Nanobody mutations against a probable ribosomal RNA small subunit methyltransferase A

The target was probable ribosomal RNA small subunit methyltransferase A from unclassified Candidatus Bathyarchaeota.

Target sequence: MRERLTMDFKDVVQTLIRVGIISPKRRLGQYFMVDENILRRLVDYAYISNGDVVLEIGAGIGLLTKLLSEKAKTVYAVELDHKLVNYLKSRFPDGSNVKIVEGDFLKIGIKGFNKVVSNPPYAISTPMILKLIKEKPDIIVLTLQEEFARKLCAKPGDTEYGRLTVLTYLNYEVEIMEKIPREAFYPRSKVNSVAVRLKLKTHALDSVAFENAEKIVTKAFSLRNKTLNAFIKKTFPNMQLHYDPKIRVYQTPPEVFLEIAERFLRRQIDKN

Starting nanobody, numbered sequentially along the chain: EVQLVESGGGLVQAGGSLRLSCVASGIIVSTSILAWYRQPPGNERDWVATIYQEKLVYADSVKGRFTVSRDNAKNTLYLQMNSLEPEDTATYYCWDPFGIIWGQGTLVTVSS

Computed backbone of the complex, before any changes:
Amino acid sequence: MRERLTMDFKDVVQTLIRVGIISPKRRLGQYFMVDENILRRLVDYAYISNGDVVLEIGAGIGLLTKLLSEKAKTVYAVELDHKLVNYLKSRFPDGSNVKIVEGDFLKIGIKGFNKVVSNPPYAISTPMILKLIKEKPDIIVLTLQEEFARKLCAKPGDTEYGRLTVLTYLNYEVEIMEKIPREAFYPRSKVNSVAVRLKLKTHALDSVAFENAEKIVTKAFSLRNKTLNAFIKKTFPNMQLHYDPKIRVYQTPPEVFLEIAERFLRRQIDKN
Amino acid sequence: EVQLVESGGGLVQAGGSLRLSCVASGIIVSTSILAWYRQPPGNERDWVATIYQEKLVYADSVKGRFTVSRDNAKNTLYLQMNSLEPEDTATYYCWDPFGIIWGQGTLVTVSS
Repeated sequence: MRERLTMDFKDVVQTLIRVGIISPKRRLGQYFMVDENILRRLVDYAYISNGDVVLEIGAGIGLLTKLLSEKAKTVYAVELDHKLVNYLKSRFPDGSNVKIVEGDFLKIGIKGFNKVVSNPPYAISTPMILKLIKEKPDIIVLTLQEEFARKLCAKPGDTEYGRLTVLTYLNYEVEIMEKIPREAFYPRSKVNSVAVRLKLKTHALDSVAFENAEKIVTKAFSLRNKTLNAFIKKTFPNMQLHYDPKIRVYQTPPEVFLEIAERFLRRQIDKN
Repeated sequence: EVQLVESGGGLVQAGGSLRLSCVASGIIVSTSILAWYRQPPGNERDWVATIYQEKLVYADSVKGRFTVSRDNAKNTLYLQMNSLEPEDTATYYCWDPFGIIWGQGTLVTVSS
């Protein structure tokens, strides 16, 4: 028996190029992770077990998909590119634990997954994360642009601190797991990448509370440079909330936005 | 589980011909990407040919001499090797680029 650990992902990519499934002209916006060790670590970071239903966004040529399928109960593999979908279906036929879903993740309604492990298109990072944190899987492991990941991990007062920082914090603990070299991608990445893990908090908000918080945080960050008290006065003139007069929206800890959101929601419930 | 079993190797004189077979299980040959590789004694594996649907692609070193075909009813891939040269001496493997598993291979020895 030959060693199972000697799979050469570069040979896989070359094979797909030779048969026209991958083309240099079609590479625009398509970056395939070809480092087996990194892909295996992505799976490890998510603690995948045989009870897990895993969502993969942007399955590509199926390298991560296969690694997930070896451990998970079920893998939903979402891919937009029709040629890649046809290839993936030939490798994961009906009856396997992999379900190939052709479509745009942002437009389709996949339910029933409890974990996410993906090397997704970077162009959809913000709306993808917003959709995922509302659906509240237990663990989300993604490759992301390093600059974008700093936004998720930003502290009050940081340049990167914003709406997505706060909303993610409300439901998830965020950890940067490792830096990913540009050479780990085919074609070679033009940007620095990191692996990021989001773990669902024990006190994550329910759907109603989260949607309420989302509205309030979105409005607050449209006034990023105003004082928190000015935002409150403009947005909630009948609420008697007063904070440090020097603190601005972008300097405000996420817990304070949660407090404001909770008071507003309670006020709406009491009017009924 | 995917299994690929190669056969048909042997000793042949230069200029001769051999046909190698690869019987597959756990995958469907007609819809899969499959490749032939060879490993000369003491050297690394070299790509020989790839088949996917109607596409056949060959390494320059074997183009015009080797032909890939398949029998869908037997779920078998073939490598027809003509005009063999001593440099074609190698263990020949069929390979599923997705399956991670190489077979045991079949040895071809081309004597001068």

Every structure and binding outcome described here came from computation rather than experiment.

Step 1 was W95N/G99Q, and predicted binding went down. In the binder's CDR3, W95 had rested against target D11 and V12, while G99 had grazed target K66 and R91. The variant could not be placed reliably on the target. Losing the broad tryptophan ring was a plausible cause, though the mutations were not tested separately. The starting design remained the template.

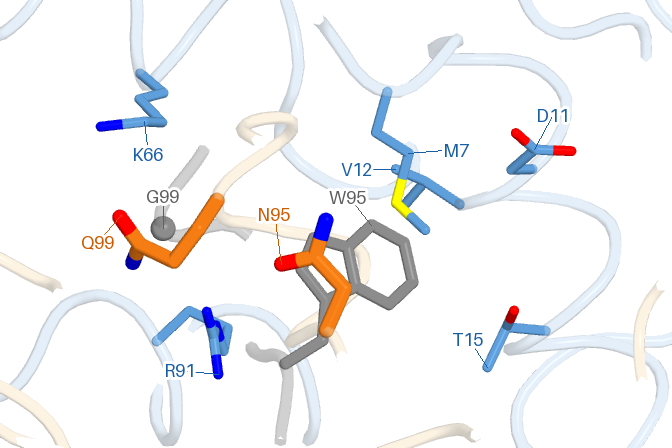
W95N/G99Q near target D11, V12, K66 and R91, with old side chains in gray, new ones in orange and target residues in blue. Each close-up shows one of several predicted models, with close polar atoms joined by dashes; the description keeps to bonds found in a majority of the models.

The P97N/F98Y variant of step 2 was predicted to bind more tightly than the template. In CDR3, P97 had touched target T15. N97 kept that contact, reached target V12 and used its amide to hydrogen bond with the V12 backbone and target Y87, which a proline side chain cannot do. F98 had lain against target G62, K66, R91 and F92, whereas Y98 met Y87, S90 and R91, with a backbone hydrogen bond to R91.

The pose also shifted. Binder Y37 reached target D11 and binder W102 hydrogen bonded to target D8, while binder D96 lost its salt bridge to target R91 and binder R45 approached the similarly charged target R4. The new contacts apparently outweighed these costs, and the variant became the template.

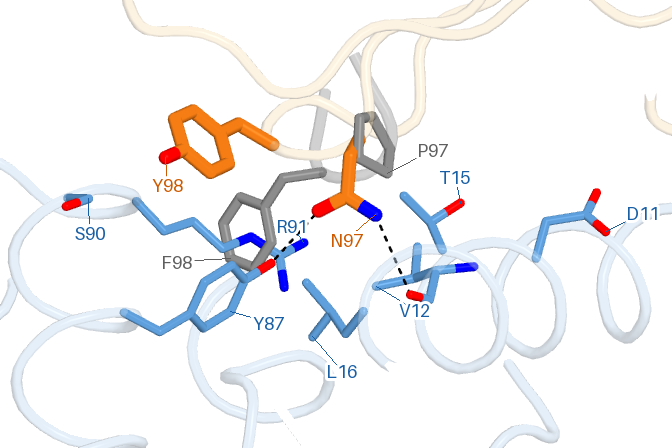
P97N/F98Y with target V12, T15, Y87, S90 and R91.

For Q53K/G99N, step 3, the computed effect on binding was favorable. Binder position 53, in CDR2, had no lasting target contact before or after. In CDR3, G99 had brushed target K66, and N99 held no stable contact. The contacts did not explain the gain. Both mutations were carried into the template.

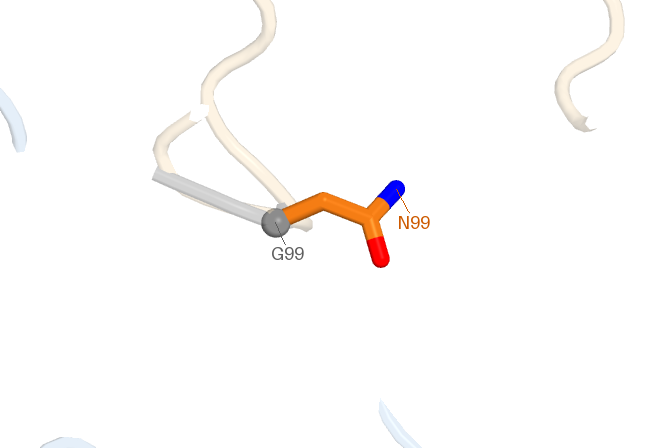
G99N, with no target residue near enough to be drawn.

Step 4 tested Y98E/N99G, and the predicted verdict was a large loss. Binder E98 only skimmed target S90 and R91, giving up the tyrosine's contact with target Y87 and the backbone hydrogen bond. Position 99 stayed clear of the target. Binder Y37 and W95 left target D11, and N97 lost its hydrogen bond to target V12, though it settled against that residue. A negative charge near target R91 seemed a poor substitute for the ring, but the reversion at 99 may also have contributed.

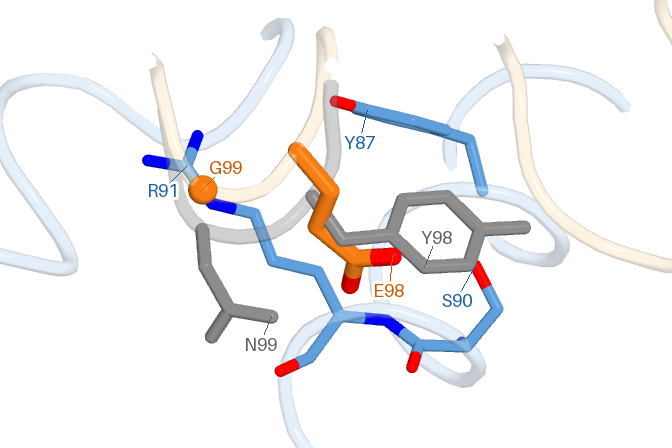
Y98E/N99G with target Y87, S90 and R91.

After K55F/Y98S in step 5, modelled affinity fell far below the template's. In CDR2, K55 had leaned on target V19, but F55 found no steady partner despite being more hydrophobic. S98 kept the backbone hydrogen bond to target R91 without covering Y87 and S90, suggesting that this bond was not enough. Binder N97 traded its hydrogen bonds to target V12 and Y87 for one to T15, and W102 lost its bond to target D8. A new salt bridge from binder R45 to target D11 did not compensate.

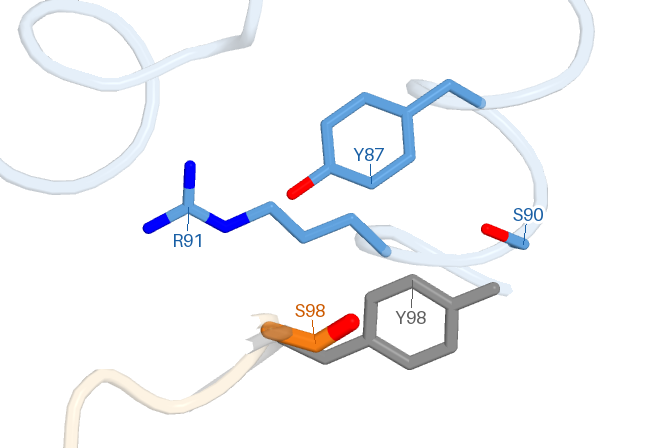
Y98S with target Y87, S90 and R91.

Step 6 was V57L/N97S, and predicted binding stayed about level. The shorter S97 lost the asparagine's hydrogen bonds and made only faint contact. In CDR2, however, L57 lay against target R18 and V19, where valine had only grazed R18, and binder I33 reached target T15 and V19. Added nonpolar contact may have offset the polar losses. The template was unchanged.

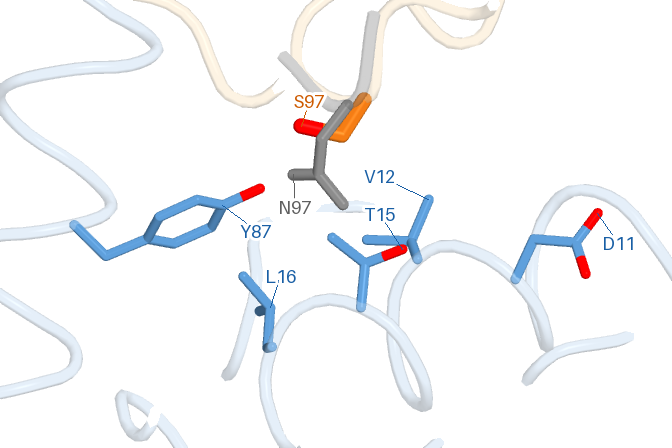
N97S with target V12, T15 and Y87.

The N97F/N99E variant of step 7 was expected to bind far more weakly than the template. No dependable pose emerged. A phenyl ring cannot reproduce the hydrogen bonds from binder N97 to target V12 and Y87, and it may have been too bulky there. The charge added at binder position 99, previously out of contact, could also have mattered.

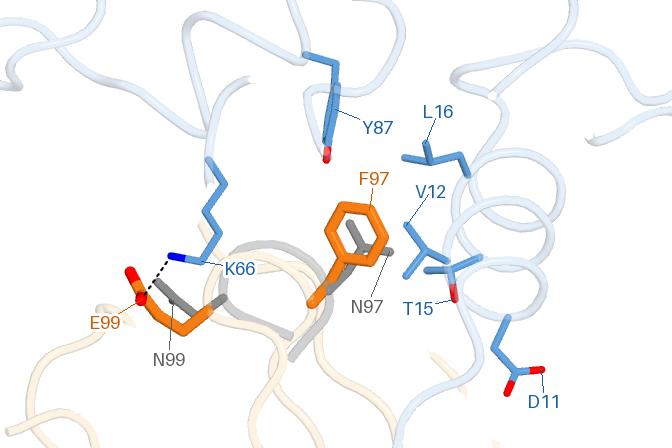
N97F/N99E with target V12, T15, K66 and Y87.

For Y98R/I100L, step 8, the computed effect was unfavorable. Binder R98 lay along target S90 and R91, hydrogen bonded to S90 and kept the backbone bond to R91, but no longer covered Y87. In CDR3, I100 had fitted against target D8, F9 and V12, while L100 reached only V12, so the branching of the side chain may have mattered. Binder W95 also left target D11 and V12. New framework contacts with target L5, T6 and M7 did not make up the difference.

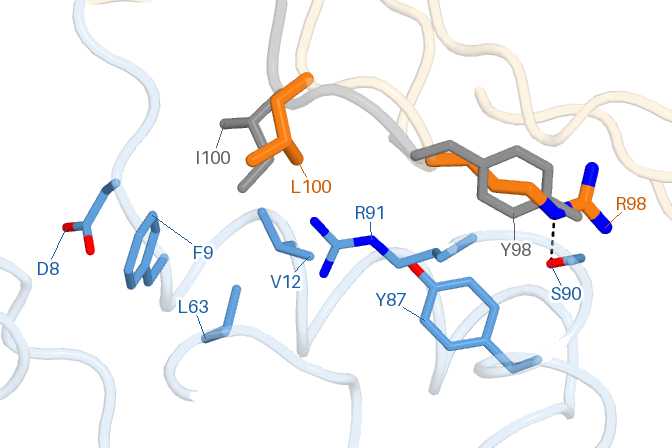
Y98R/I100L with target D8, F9, V12, Y87, S90 and R91.

Step 9 tested N97I/I100M, and the predicted verdict was a loss. Binder I97 nestled against target V12, T15 and L16, but its hydrocarbon side chain could form no hydrogen bonds. M100 retained target F9 and V12 and let go of D8. Either the missing amide or the more flexible methionine could have been responsible.

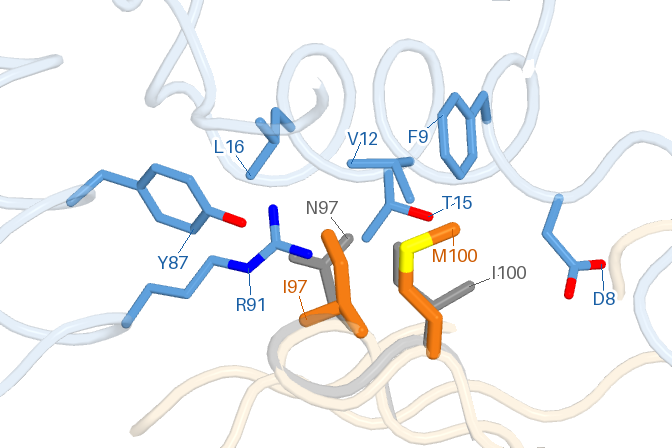
N97I/I100M with target D8, F9, V12, T15, L16 and Y87.

After Y52L/Y98N in step 10, modelled affinity decreased sharply. In CDR2, L52 touched target V19 as the tyrosine had. N98, like serine earlier, kept only the backbone hydrogen bond to target R91, and N97 lost its bond to target V12. This again pointed to the value of a ring against target Y87 and S90, although Y52L may have shared the blame.

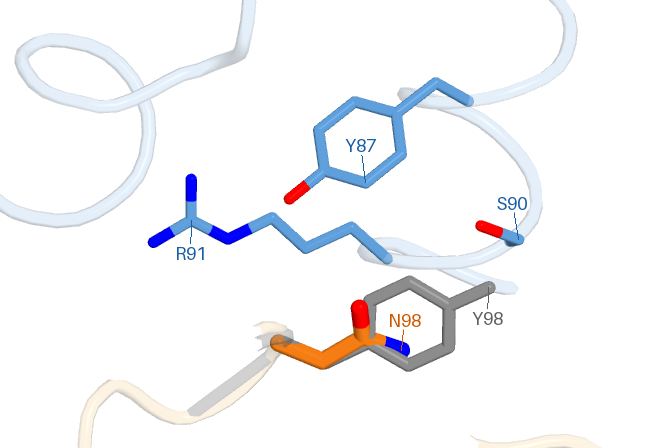
Y98N with target Y87, S90 and R91.

Step 11 was Y52M/V57I, and predicted binding hardly moved. Binder M52 preserved the contact with target V19, and I57 engaged target R18 and V19 more fully than valine had. The hydrogen bond from binder N97 to target V12 disappeared, so it was apparently not indispensable. Neither mutation was carried forward.

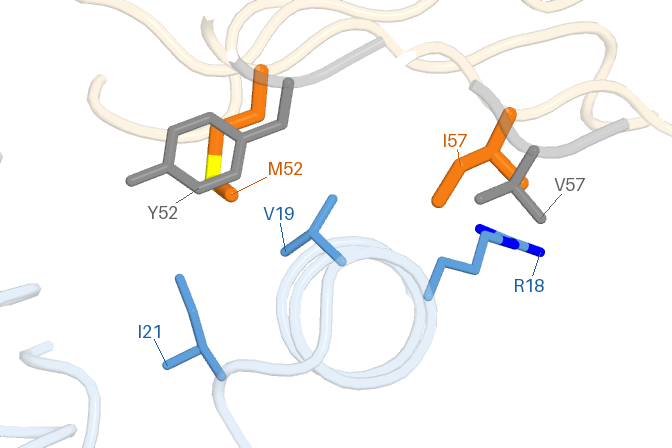
Y52M/V57I with target R18, V19 and I21.

The Y52I/V57I variant of step 12 was predicted to bind much less tightly than the template. Both isoleucines touched target V19, but the pose moved. Binder Y37, W95 and I100 met target M7, Y37 and W95 left target D11, and N97 lost its bond to target V12. Only position 52 differed from step 11, which tied the drop to isoleucine in place of methionine. Its branch next to the backbone may have changed how CDR2 sat on the target.

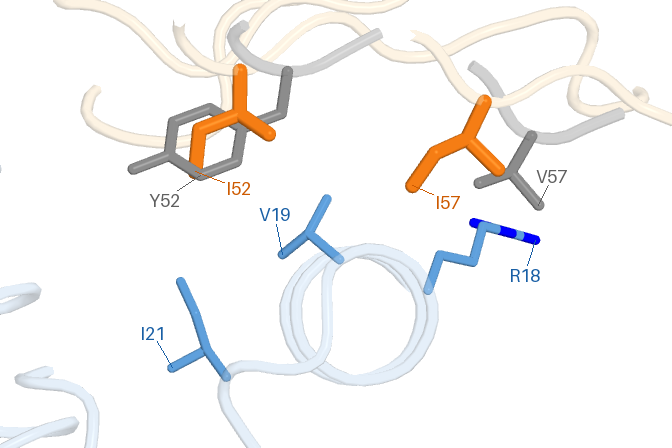
Y52I/V57I with target R18, V19 and I21.

For W95Y/Y98G, step 13, the computed effect was strongly unfavorable. Binder W95 had spanned target D11, V12 and T15, whereas the smaller Y95 only brushed V12 and T15. G98, lacking a side chain, scarcely reached target Y87 and R91. Hydrogen bonds from binder N97 to target Y87 and from binder W102 to target D8 also vanished. Shrinking both residues probably removed too much contact surface.

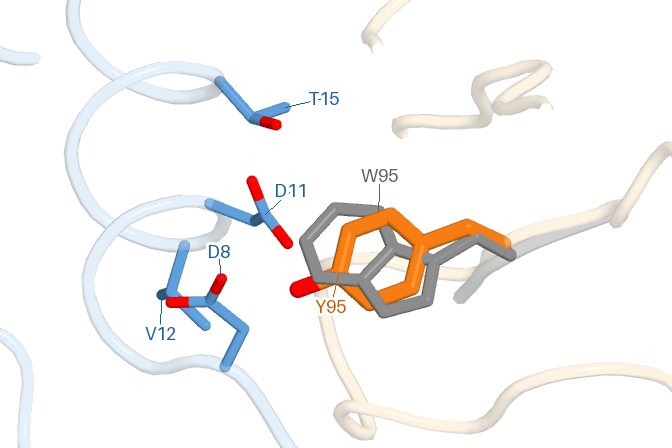
W95Y with target D8, D11, V12 and T15.

Step 14 tested T50R/V57E, and the predicted verdict was a heavy loss. In CDR2, T50 had lightly touched target T15, R18 and V19, and V57 had grazed R18. The variant had no trustworthy pose to interpret. Long charged side chains may have been hard to accommodate near the nonpolar V19, even with R18 available as a partner for glutamate.

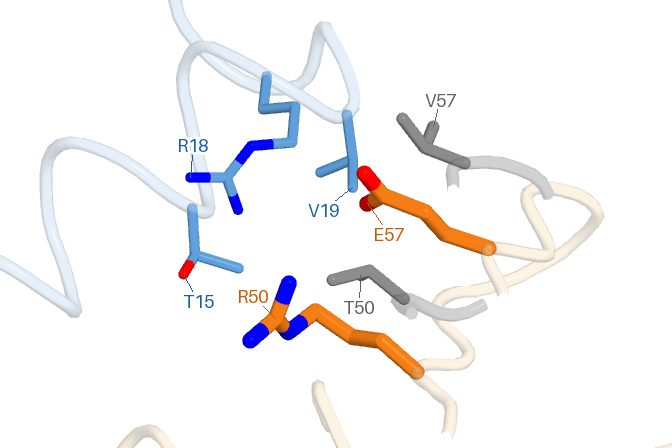
T50R/V57E with target T15, R18 and V19.

The best design overall was the template from step 3, carrying Q53K/P97N/F98Y/G99N. It was predicted to bind far better than the start, with moderate confidence in the modelled interface.

Final sequence: EVQLVESGGGLVQAGGSLRLSCVASGIIVSTSILAWYRQPPGNERDWVATIYKEKLVYADSVKGRFTVSRDNAKNTLYLQMNSLEPEDTATYYCWDNYNIIWGQGTLVTVSS

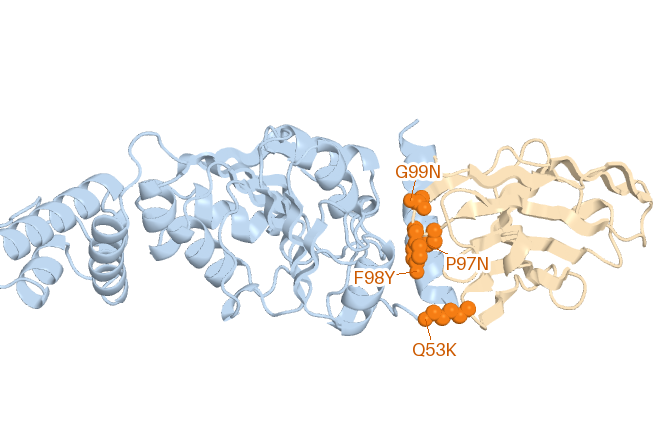
The final complex, with the target in pale blue, the binder in pale orange and side chains that differ from the start as orange spheres.

The predictions favored an interface carried by the binder's CDR3: a broad tryptophan at 95 over target D11, V12 and T15, a small hydrogen-bonding asparagine at 97 between target V12 and Y87, tyrosine at 98 against target Y87 and S90, and isoleucine at 100 against target D8, F9 and V12. Framework Y37, W47 and W102 supported it at target D11, R18 and D8, respectively. In CDR2, Y52 and K55 covered target V19, and methionine at 52 and larger aliphatic residues at 57 were tolerated in some combinations.

The predictions disfavored smaller residues at 95, large nonpolar ones at 97, nonaromatic ones at 98, isoleucine at 52, and charges at 50 and 57 together. Because the mutations came in pairs, most of these preferences for single positions remained inferences.